The target was the molecular chaperone DnaJ from an unclassified Thalassotalea, possibly a single domain of it: MNKYRLVLVTFSLFTALSANAKTSIGYDSVESALTALKSKQGAQFSQQGGWTIVAEQEDGDYVLWSFTPTEHDAHPAAVKRKIVEKDKQIHIEMTALCQASKSQCDALIEEFKLLNDKIRQSMSQQ

The starting binder was a 113-residue nanobody: EVQLVESGGGVVQPGGSLRLSCVASRIDFETAHMAWYRQTPGNQRDWLATILPFGIPFYADSVKGRFTVSRDNAKNTVYLQMNSLRPEDTALYYCRDATNSYWGQGTLVTVSS

A model of the two together, with the target as the first chain:
């Protein structure tokens, strides 16, 4: 008896998992992320200096989204920061989707790394 | 010049409550990460609580369940509600703008039996 059905299923699943653009922030574009958040119950929106800032929760953890304004060099970009308490310490899990040039996107990521350091320092002994 | 002014300190019996206030000026308060610390002589400043934009709070284990941090952006004020106070809570309490690393002068809390 033949088992020819196995070949197609196995290859397709691994290929789909390798296309991980959605898993970086969970969406395939900055626009789709923002659209999904606008329809999400409990998401809170604020405008700060042209940036769209969204606060929500995932599995009881606070999540902050930052969406670039149109004039920002790295636009369009979305930065997702999940603030997680683990082992009595606060960790910031950061992912981003940035649709600009590599150098502009790298600069954006460095800016957020500095901001994340300030948050961590605000929760440590001085 | 940035100014952070704490108030609400005083003397209270064990089990009592106090509410500290910190009024900020000349900062972008709505986006600021605001924090409370306390210090006893000869020691580092102990972190107690941080409040992010949108009122998202975090607490040190030593005060979790007893202390509540909150903010009023319209008044440029951060609060620390302290309940079930103990003698070991006696300290000088500081407000901090953690975004820019500015400190207030502190307000003294004494919990005496």
């Amino acid at each position: 008896m033949n088992k020819y059905r196995l070949v197609l299923v196995t290859f397709s699943l691994f290929t789909a998992l390798s296309a991980n653009a959605k898993t970086s922030i969970g969406y395939d574009s900055v626009e789709s992320a923002l659209t999904a958040l606008k329809s999400k119950q409990g998401a809170q929106f604020s405008q700060q200096g042209g940036w769209t800032i969204v606060a929500e929760q995932e599995d009881g953890d606070y999540v902050l989204w930052s969406f670039t304004p149109t004039e920002h060099d790295a636009h369009p970009a979305a930065v997702k920061r999940k603030i997680v308490e683990k082992d009595k310490q606060i960790h910031i899990e950061m992912t981003a989707l940035c649709q600009a040039s590599k150098s502009q996107c790298d600069a954006l990521i460095e800016e957020f790394k500095l901001l994340n350091d300030k948050i961590r320092q605000s929760m440590s002994q001085q | 010049e940035v100014q952070l002014v704490e108030s609400g300190g005083g003397v209270v019996q064990p089990g009592g409550s106090l509410r500290l206030s910190c009024v900020a000026s000349r900062i972008d308060f709505e986006t600021a990460h605001m924090a409370w610390y306390r210090q006893t002589p000869g020691n580092q400043r102990d972190w107690l609580a941080t409040i992010l934009p949108f009122g998202i709070p975090f607490y040190a284990d030593s005060v979790k369940g007893r202390f509540t941090v909150s903010r009023d952006n319209a008044k440029n004020t951060v609060y620390l509600q302290m309940n079930s106070l103990r003698p070991e809570d006696t300290a000088l309490y500081y407000c901090r703008d953690a975004t820019n690393s500015y400190w207030g002068q502190g307000t003294l809390v004494t919990v005496s039996s």

The site spanned a target helix, the tail after it and neighboring strands. The binder's CDR2 loop lay against strand residues including Ile53, Tyr62, Leu64 and Ile83. CDR1 and CDR3 reached the helix at Lys118, Ile119 and Ser122, while the framework met Met123 and the tail ending in Gln126. Numbering runs sequentially along each chain, without an antibody scheme. All structures here were computed, so every effect on binding is a prediction rather than a measurement.

## Mutant 1: position 50

The prediction for threonine 50 to arginine was a large loss of binding. In CDR2, Thr50 had hydrogen-bonded to the backbone of the target's Ser122 and rested against Met123. The mutant could not be placed on the target with confidence, perhaps because a long, charged side chain did not fit so close to the helix.

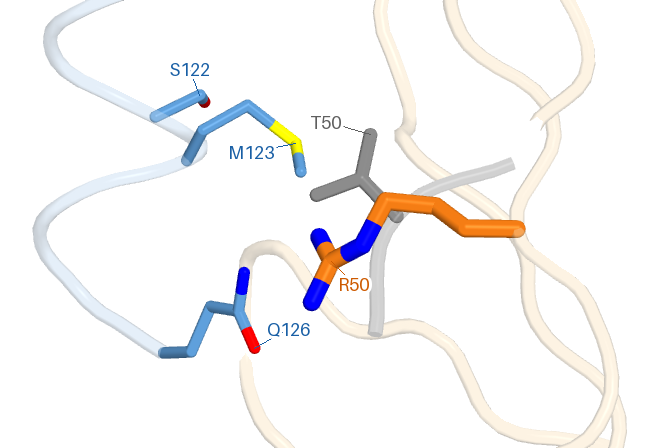
Threonine 50 to arginine near the target's Ser122, Met123 and Gln126, with the old side chain gray, the new one orange and target residues blue. The close-ups each come from a single predicted structure, whose polar contacts are dashed; the discussion ignores those that don't recur across predictions.

## Mutant 2: positions 35, 56 and 99

Combining alanine 35 to glycine, isoleucine 56 to glutamate and threonine 99 to isoleucine gave a binder predicted to hold far less tightly than the best design so far. Ala35 had grazed the target's Ser122, Ile56 had packed against Tyr62 and Leu64, and Thr99 had made a backbone hydrogen bond to Lys118. No reliable pose emerged. A charge on the greasy surface under Ile56 was a plausible cost, but the three mutations could not be separated.

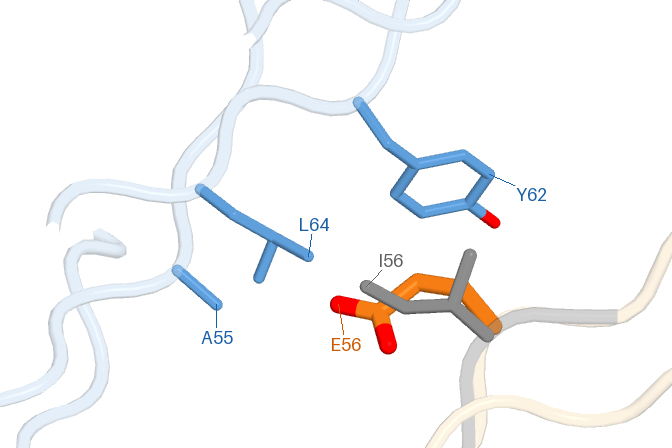
Isoleucine 56 to glutamate, laid onto the earlier design's pose, with the target's Ala55, Tyr62 and Leu64.

## Mutant 3: positions 56, 57 and 99

With isoleucine 56 to leucine, proline 57 to isoleucine and threonine 99 to glutamine, computed affinity declined steeply. The model again found no convincing placement. Ile56 and Pro57 had both leaned on the target's Tyr62, and replacing a branched residue and a rigid proline together may have reshaped CDR2. The mutation at 99, beside the target's Lys118, could also have contributed.

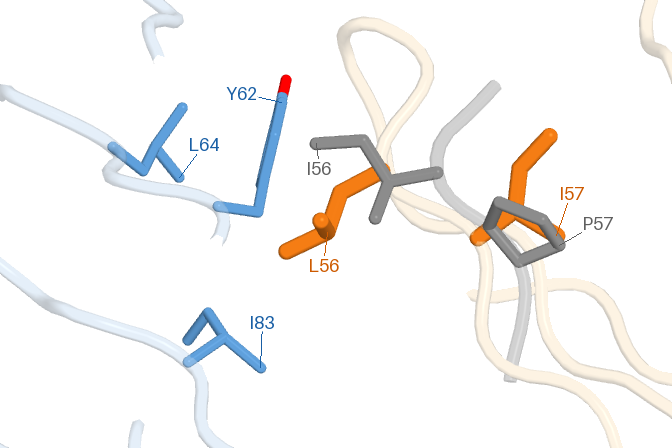
Isoleucine 56 to leucine and proline 57 to isoleucine, with the target's Tyr62, Leu64 and Ile83.

## Mutant 4: position 96

Carrying arginine 96 to tyrosine, the binder was predicted to bind much like the best design so far. Arg96 in CDR3 had lain against the target's Gln126, whereas tyrosine found no lasting partner. The binder's Ala98 also left Ser122, but its Tyr37 gained a hydrogen bond to Gln126 and its Phe54 reached Val54. These changes may have cancelled out, and the starting design was kept.

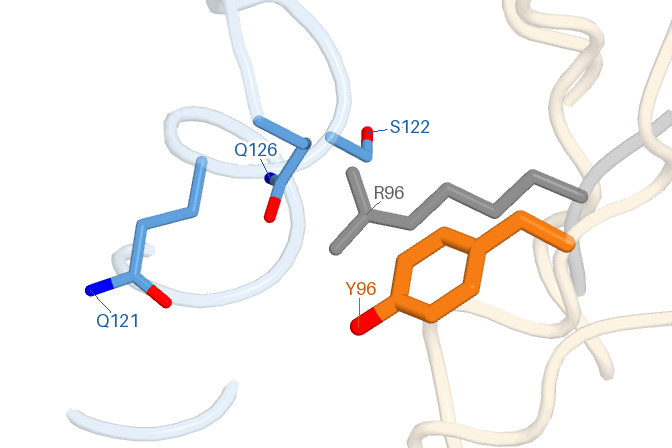
Arginine 96 to tyrosine, with the target's Gln121, Ser122 and Gln126.

## Mutant 5: position 50

For threonine 50 to alanine, the modelled result was a large loss. Alanine lacks both the hydroxyl that bonded to the target's Ser122 and some of the bulk that met Met123, and no dependable pose was found. Since larger and smaller residues had both fared badly, the position seemed to need threonine's particular size and chemistry.

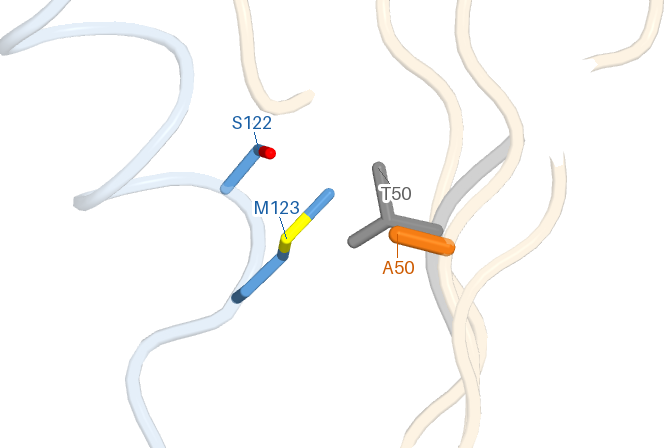
Threonine 50 to alanine, with the target's Ser122 and Met123.

## Mutant 6: position 99

The threonine 99 to phenylalanine mutant was predicted to bind far more tightly than the best design so far. Thr99 had offered only a backbone hydrogen bond, while the new ring packed against the target's Leu115, Lys118 and Ile119. Lysine's long hydrocarbon stem can form a nonpolar patch with such neighbors, and covering it probably drove the gain.

The binder's Gln44 also reached Gln125, and its Arg96 hydrogen-bonded to Gln126. Tyr37, Trp47 and Thr50 of the binder each lost a hydrogen bond to the target's backbone, yet the balance was favorable. Phe99 was carried forward.

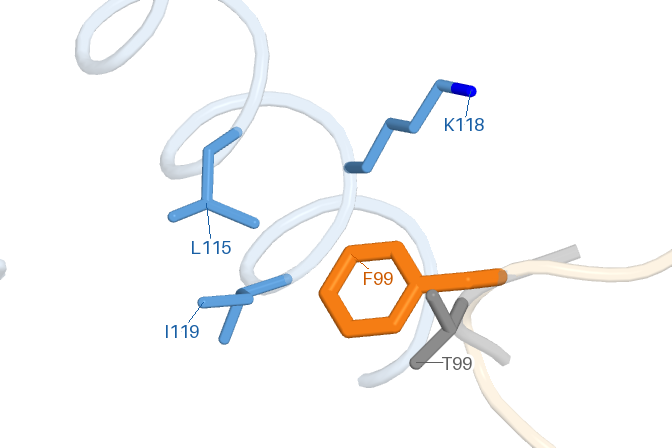
Threonine 99 to phenylalanine, with the target's Leu115, Lys118 and Ile119.

## Mutant 7: positions 33, 53 and 54

Histidine 33 to isoleucine, proline 53 to valine and phenylalanine 54 to leucine together improved predicted affinity. Ile33 kept histidine's contact with the target's Ile119, now with a wholly nonpolar side chain. Val53 reached Leu64, where proline had made no consistent contact. Leu54 gave up the target's Gln44, Phe45 and Leu64, kept Ser46, Ile53 and Ala55, and added Val54.

The binder's Trp47 and Thr50 again hydrogen-bonded to Ser122, and Leu52 packed on Ile119 as Phe99 left it. Aliphatic side chains may have fitted this surface better, though no single mutation could be credited. All three were carried forward.

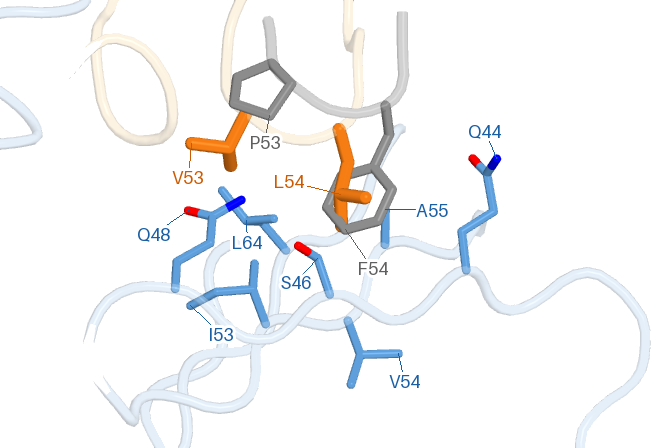
Phenylalanine 54 to leucine and proline 53 to valine, with the target's Gln44, Ser46, Gln48, Ile53, Val54, Ala55 and Leu64.

## Mutant 8: positions 30, 31 and 100

Carrying glutamate 30 to arginine, threonine 31 to valine and asparagine 100 to aspartate, the binder was expected to bind far worse than the best design so far. Position 30 only brushed the target's Gln48 before and after, position 31 stayed against it, and position 100 had no regular partner. The binder's Gln44 gained Gln126, but Trp47 and Thr50 lost their hydrogen bonds to Ser122. Those bonds had also gone in mutant 6, so the contacts did not fully explain the drop.

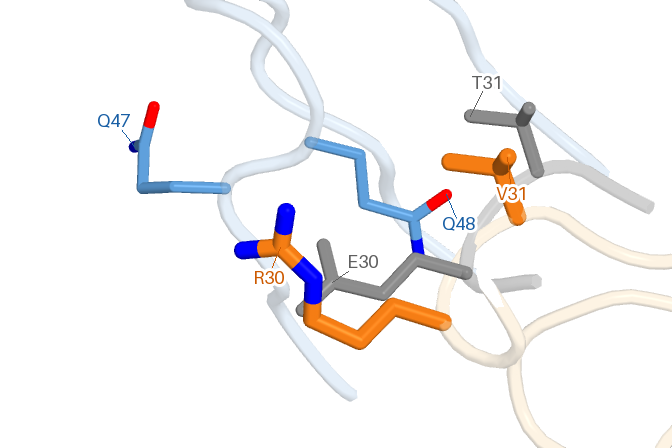
Glutamate 30 to arginine and threonine 31 to valine, with the target's Gln47 and Gln48.

## Mutant 9: positions 58, 59 and 96

The forecast for phenylalanine 58 to alanine, tyrosine 59 to phenylalanine and arginine 96 to tyrosine was a large loss. Phe58 had nestled among the target's Tyr62, Ile83, Ile90 and Met123, of which alanine kept only Ile90. Position 59 lost a glancing contact with Glu85, and Tyr96 lay against Gln125 instead of bonding to Gln126.

The pose shifted, and the binder's Arg45 lost its backbone pairing with Gln126. Emptying the hydrophobic hollow seemed the likeliest cause, since Tyr96 alone had been neutral, although in an earlier background.

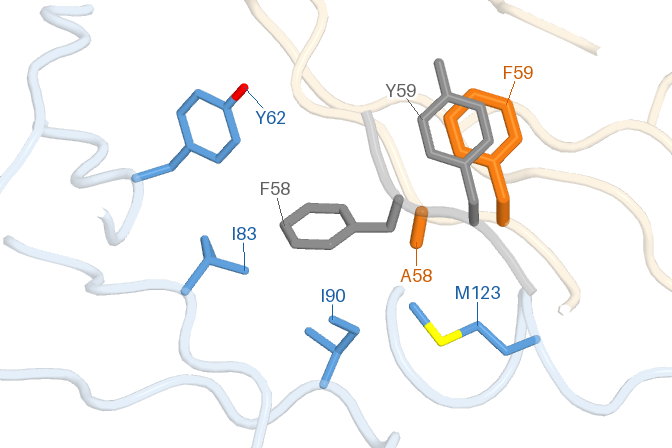
Phenylalanine 58 to alanine and tyrosine 59 to phenylalanine, with the target's Tyr62, Ile83, Ile90 and Met123.

## Mutant 10: position 31

The threonine 31 to phenylalanine mutant was predicted to bind about as tightly as the best design so far. Both residues rested on the target's Gln48. The larger ring found no further partner, suggesting room here but little reward for bulk, and it was not kept.

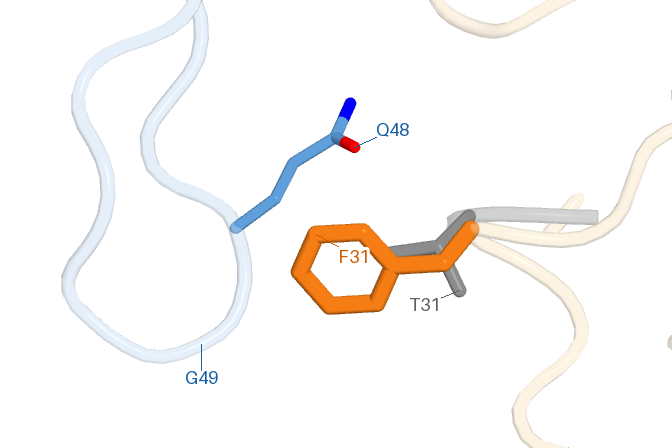
Threonine 31 to phenylalanine, with the target's Gln48 and Gly49.

## Mutant 11: positions 50, 52 and 99

Threonine 50 to serine, leucine 52 to alanine and phenylalanine 99 to methionine brought a sharp decline in computed affinity. The original residues had all engaged the target's helix: Thr50 at Ser122 and Met123, Leu52 at Ile119, and Phe99 at Leu115 and Lys118. The mutant had no trustworthy pose. Shrinking two side chains and trading a ring for a flexible chain may have removed too much packing at once.

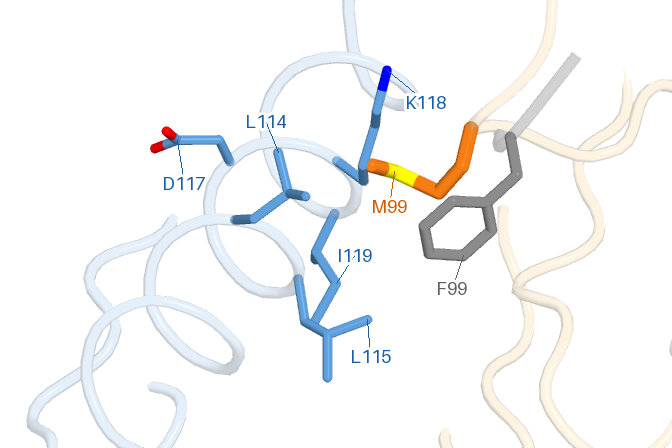
Phenylalanine 99 to methionine, laid onto the earlier design's pose, with the target's Leu114, Leu115, Asp117, Lys118 and Ile119.

## Mutant 12: positions 33, 53 and 56

With isoleucine 33 to leucine, valine 53 to isoleucine and isoleucine 56 to valine, the binder was modelled as binding far worse. Leu33 still met the target's Ile119, and position 53 added the target's Gln48 and Ile53, but Val56 kept only Tyr62 and lost Leu64. The binder also lost Trp47's hydrogen bond to Ser122, Phe58's packing on Ile90 and Asp61's salt bridge to Lys88. All three swaps were conservative, so precise shape apparently mattered as well as hydrophobicity.

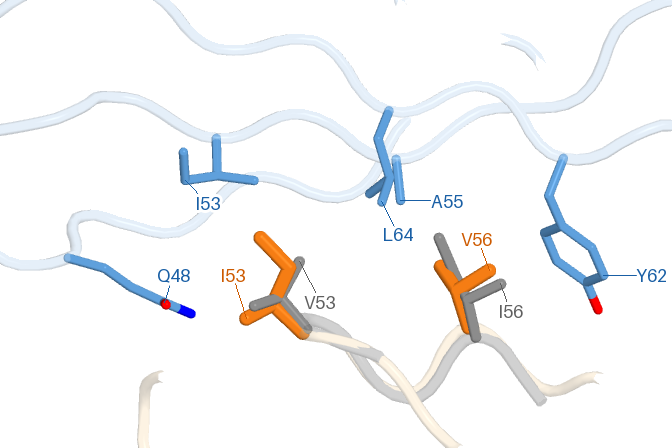
Valine 53 to isoleucine and isoleucine 56 to valine, with the target's Gln48, Ile53, Ala55, Tyr62 and Leu64.

## Mutant 13: positions 30, 31 and 101

The prediction for glutamate 30 to arginine, threonine 31 to valine and serine 101 to aspartate was a gain. Where glutamate had skimmed the target's Gln47 and Gln48, Arg30 packed against Gln48 and Trp51, an aromatic partner that suits arginine. Position 31 moved from Gln48 to the nonpolar Leu115. The binder's Ile33 also reached Leu115, its Val53 reached Ile53, and its Gln44 reached Gln126.

Mutant 8 differed only in having the aspartate at 100 instead of 101. Neither position held a steady target contact, so the opposite outcomes may reflect an indirect effect through CDR3. All three mutations were carried forward.

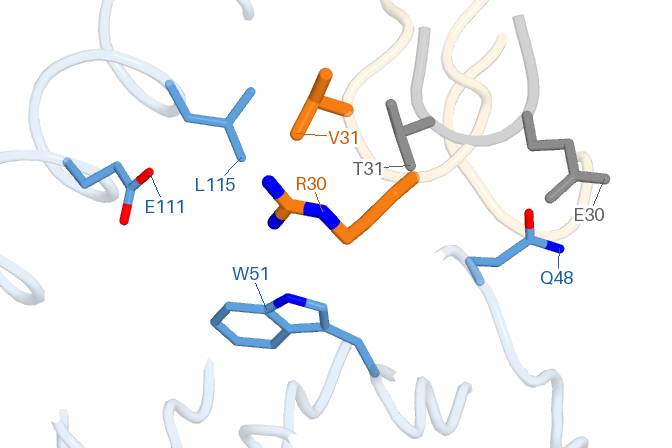
Glutamate 30 to arginine and threonine 31 to valine, with the old binder laid onto the new pose beside the target's Gln48, Trp51, Glu111 and Leu115.

## Mutant 14: position 52

The leucine 52 to phenylalanine mutant was expected to bind far less tightly than the best design so far. Leucine had touched the target's Ile119, and the ring added Leu64, Ile83 and Met123. However, the binder's Ile33 lost Leu115 and Lys118, and its Thr50 lost the hydrogen bond to Ser122. The ring probably overfilled the space and pushed its neighbors off the helix.

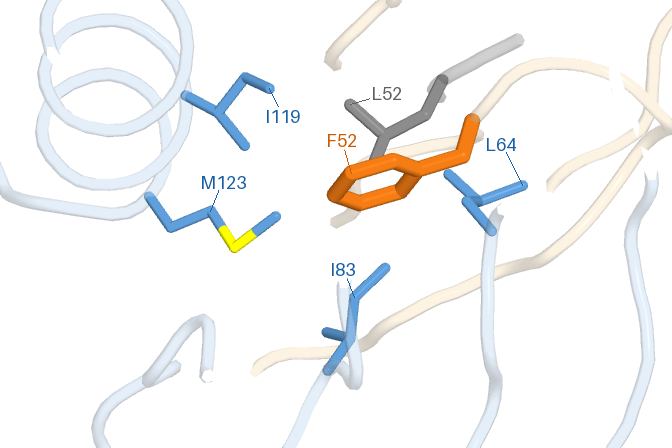
Leucine 52 to phenylalanine, with the target's Leu64, Ile83, Ile119 and Met123.

## Mutant 15: positions 30, 31 and 54

Predicted affinity declined with arginine 30 to serine, valine 31 to threonine and leucine 54 to alanine. Ser30 kept the target's Gln48 but lost Trp51, and Thr31 scarcely reached Leu115. Ala54 only skimmed the strand surface that leucine had covered. The binder's Arg96 and Phe99 also lost hydrogen bonds to Gln126 and Lys118. Thinner packing at all three positions was a likely explanation.

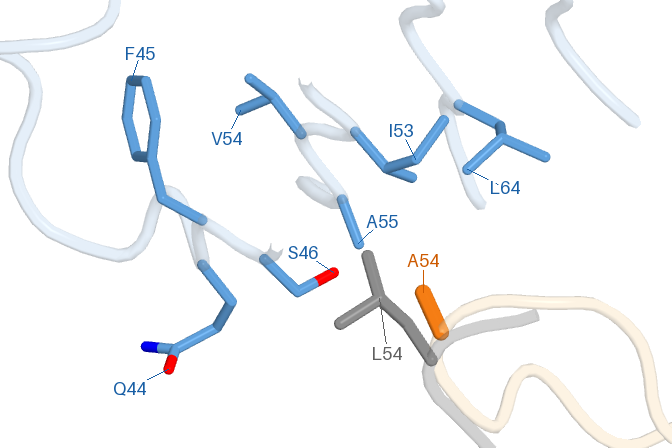
Leucine 54 to alanine, with the target's Gln44, Phe45, Ser46, Ile53, Val54, Ala55 and Leu64.

## Mutant 16: position 98

Carrying alanine 98 to valine, the binder was predicted to bind far worse than the best design so far. Valine kept alanine's contact with the target's Ser122 and added Lys118, while the binder's Trp47 gained packing on Ser122. These contacts did not explain the loss, though a branched side chain may have strained CDR3 against the helix.

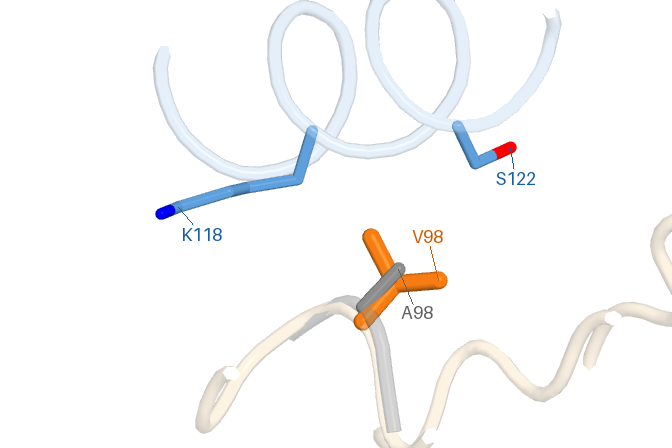
Alanine 98 to valine, with the target's Lys118 and Ser122.

## The final design

The best design overall was mutant 13, which carried Arg30, Val31, Ile33, Val53, Leu54, Phe99 and Asp101. It had a confidently modelled interface and was predicted to bind far better than the starting binder.

Its sequence was: EVQLVESGGGVVQPGGSLRLSCVASRIDFRVAIMAWYRQTPGNQRDWLATILVLGIPFYADSVKGRFTVSRDNAKNTVYLQMNSLRPEDTALYYCRDAFNDYWGQGTLVTVSS

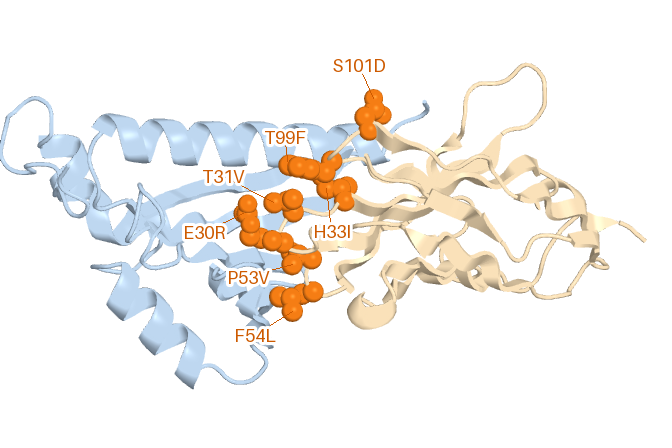
The whole final complex, with the target pale blue, the binder pale orange and side chains that differ from the start as orange spheres.

The predictions favored well-fitted nonpolar cover of the target's helix at Leu115, Lys118 and Ile119. An aromatic ring at binder position 99 was the clearest single gain, accompanied by aliphatic residues at 31, 33 and 52. On the strands, the favored binder had Val53, Leu54, Ile56 and Pro57, with Phe58 filling the hollow by the target's Tyr62, Ile83, Ile90 and Met123, and Arg30 against Trp51. These were tested only in combinations, so their individual worth was less certain.

Near the target's Ser122, the predictions favored threonine at binder position 50 and a small alanine at 98, while the binder's Tyr37, Arg45, Trp47 and Arg96 held the helix end and tail. They argued against extra bulk at 52 or 98, against replacing Thr50 and, more tentatively, against altering Ile56, shrinking 54 or 58, or placing aspartate at 100. Added contacts were not enough when a side chain fitted its space poorly.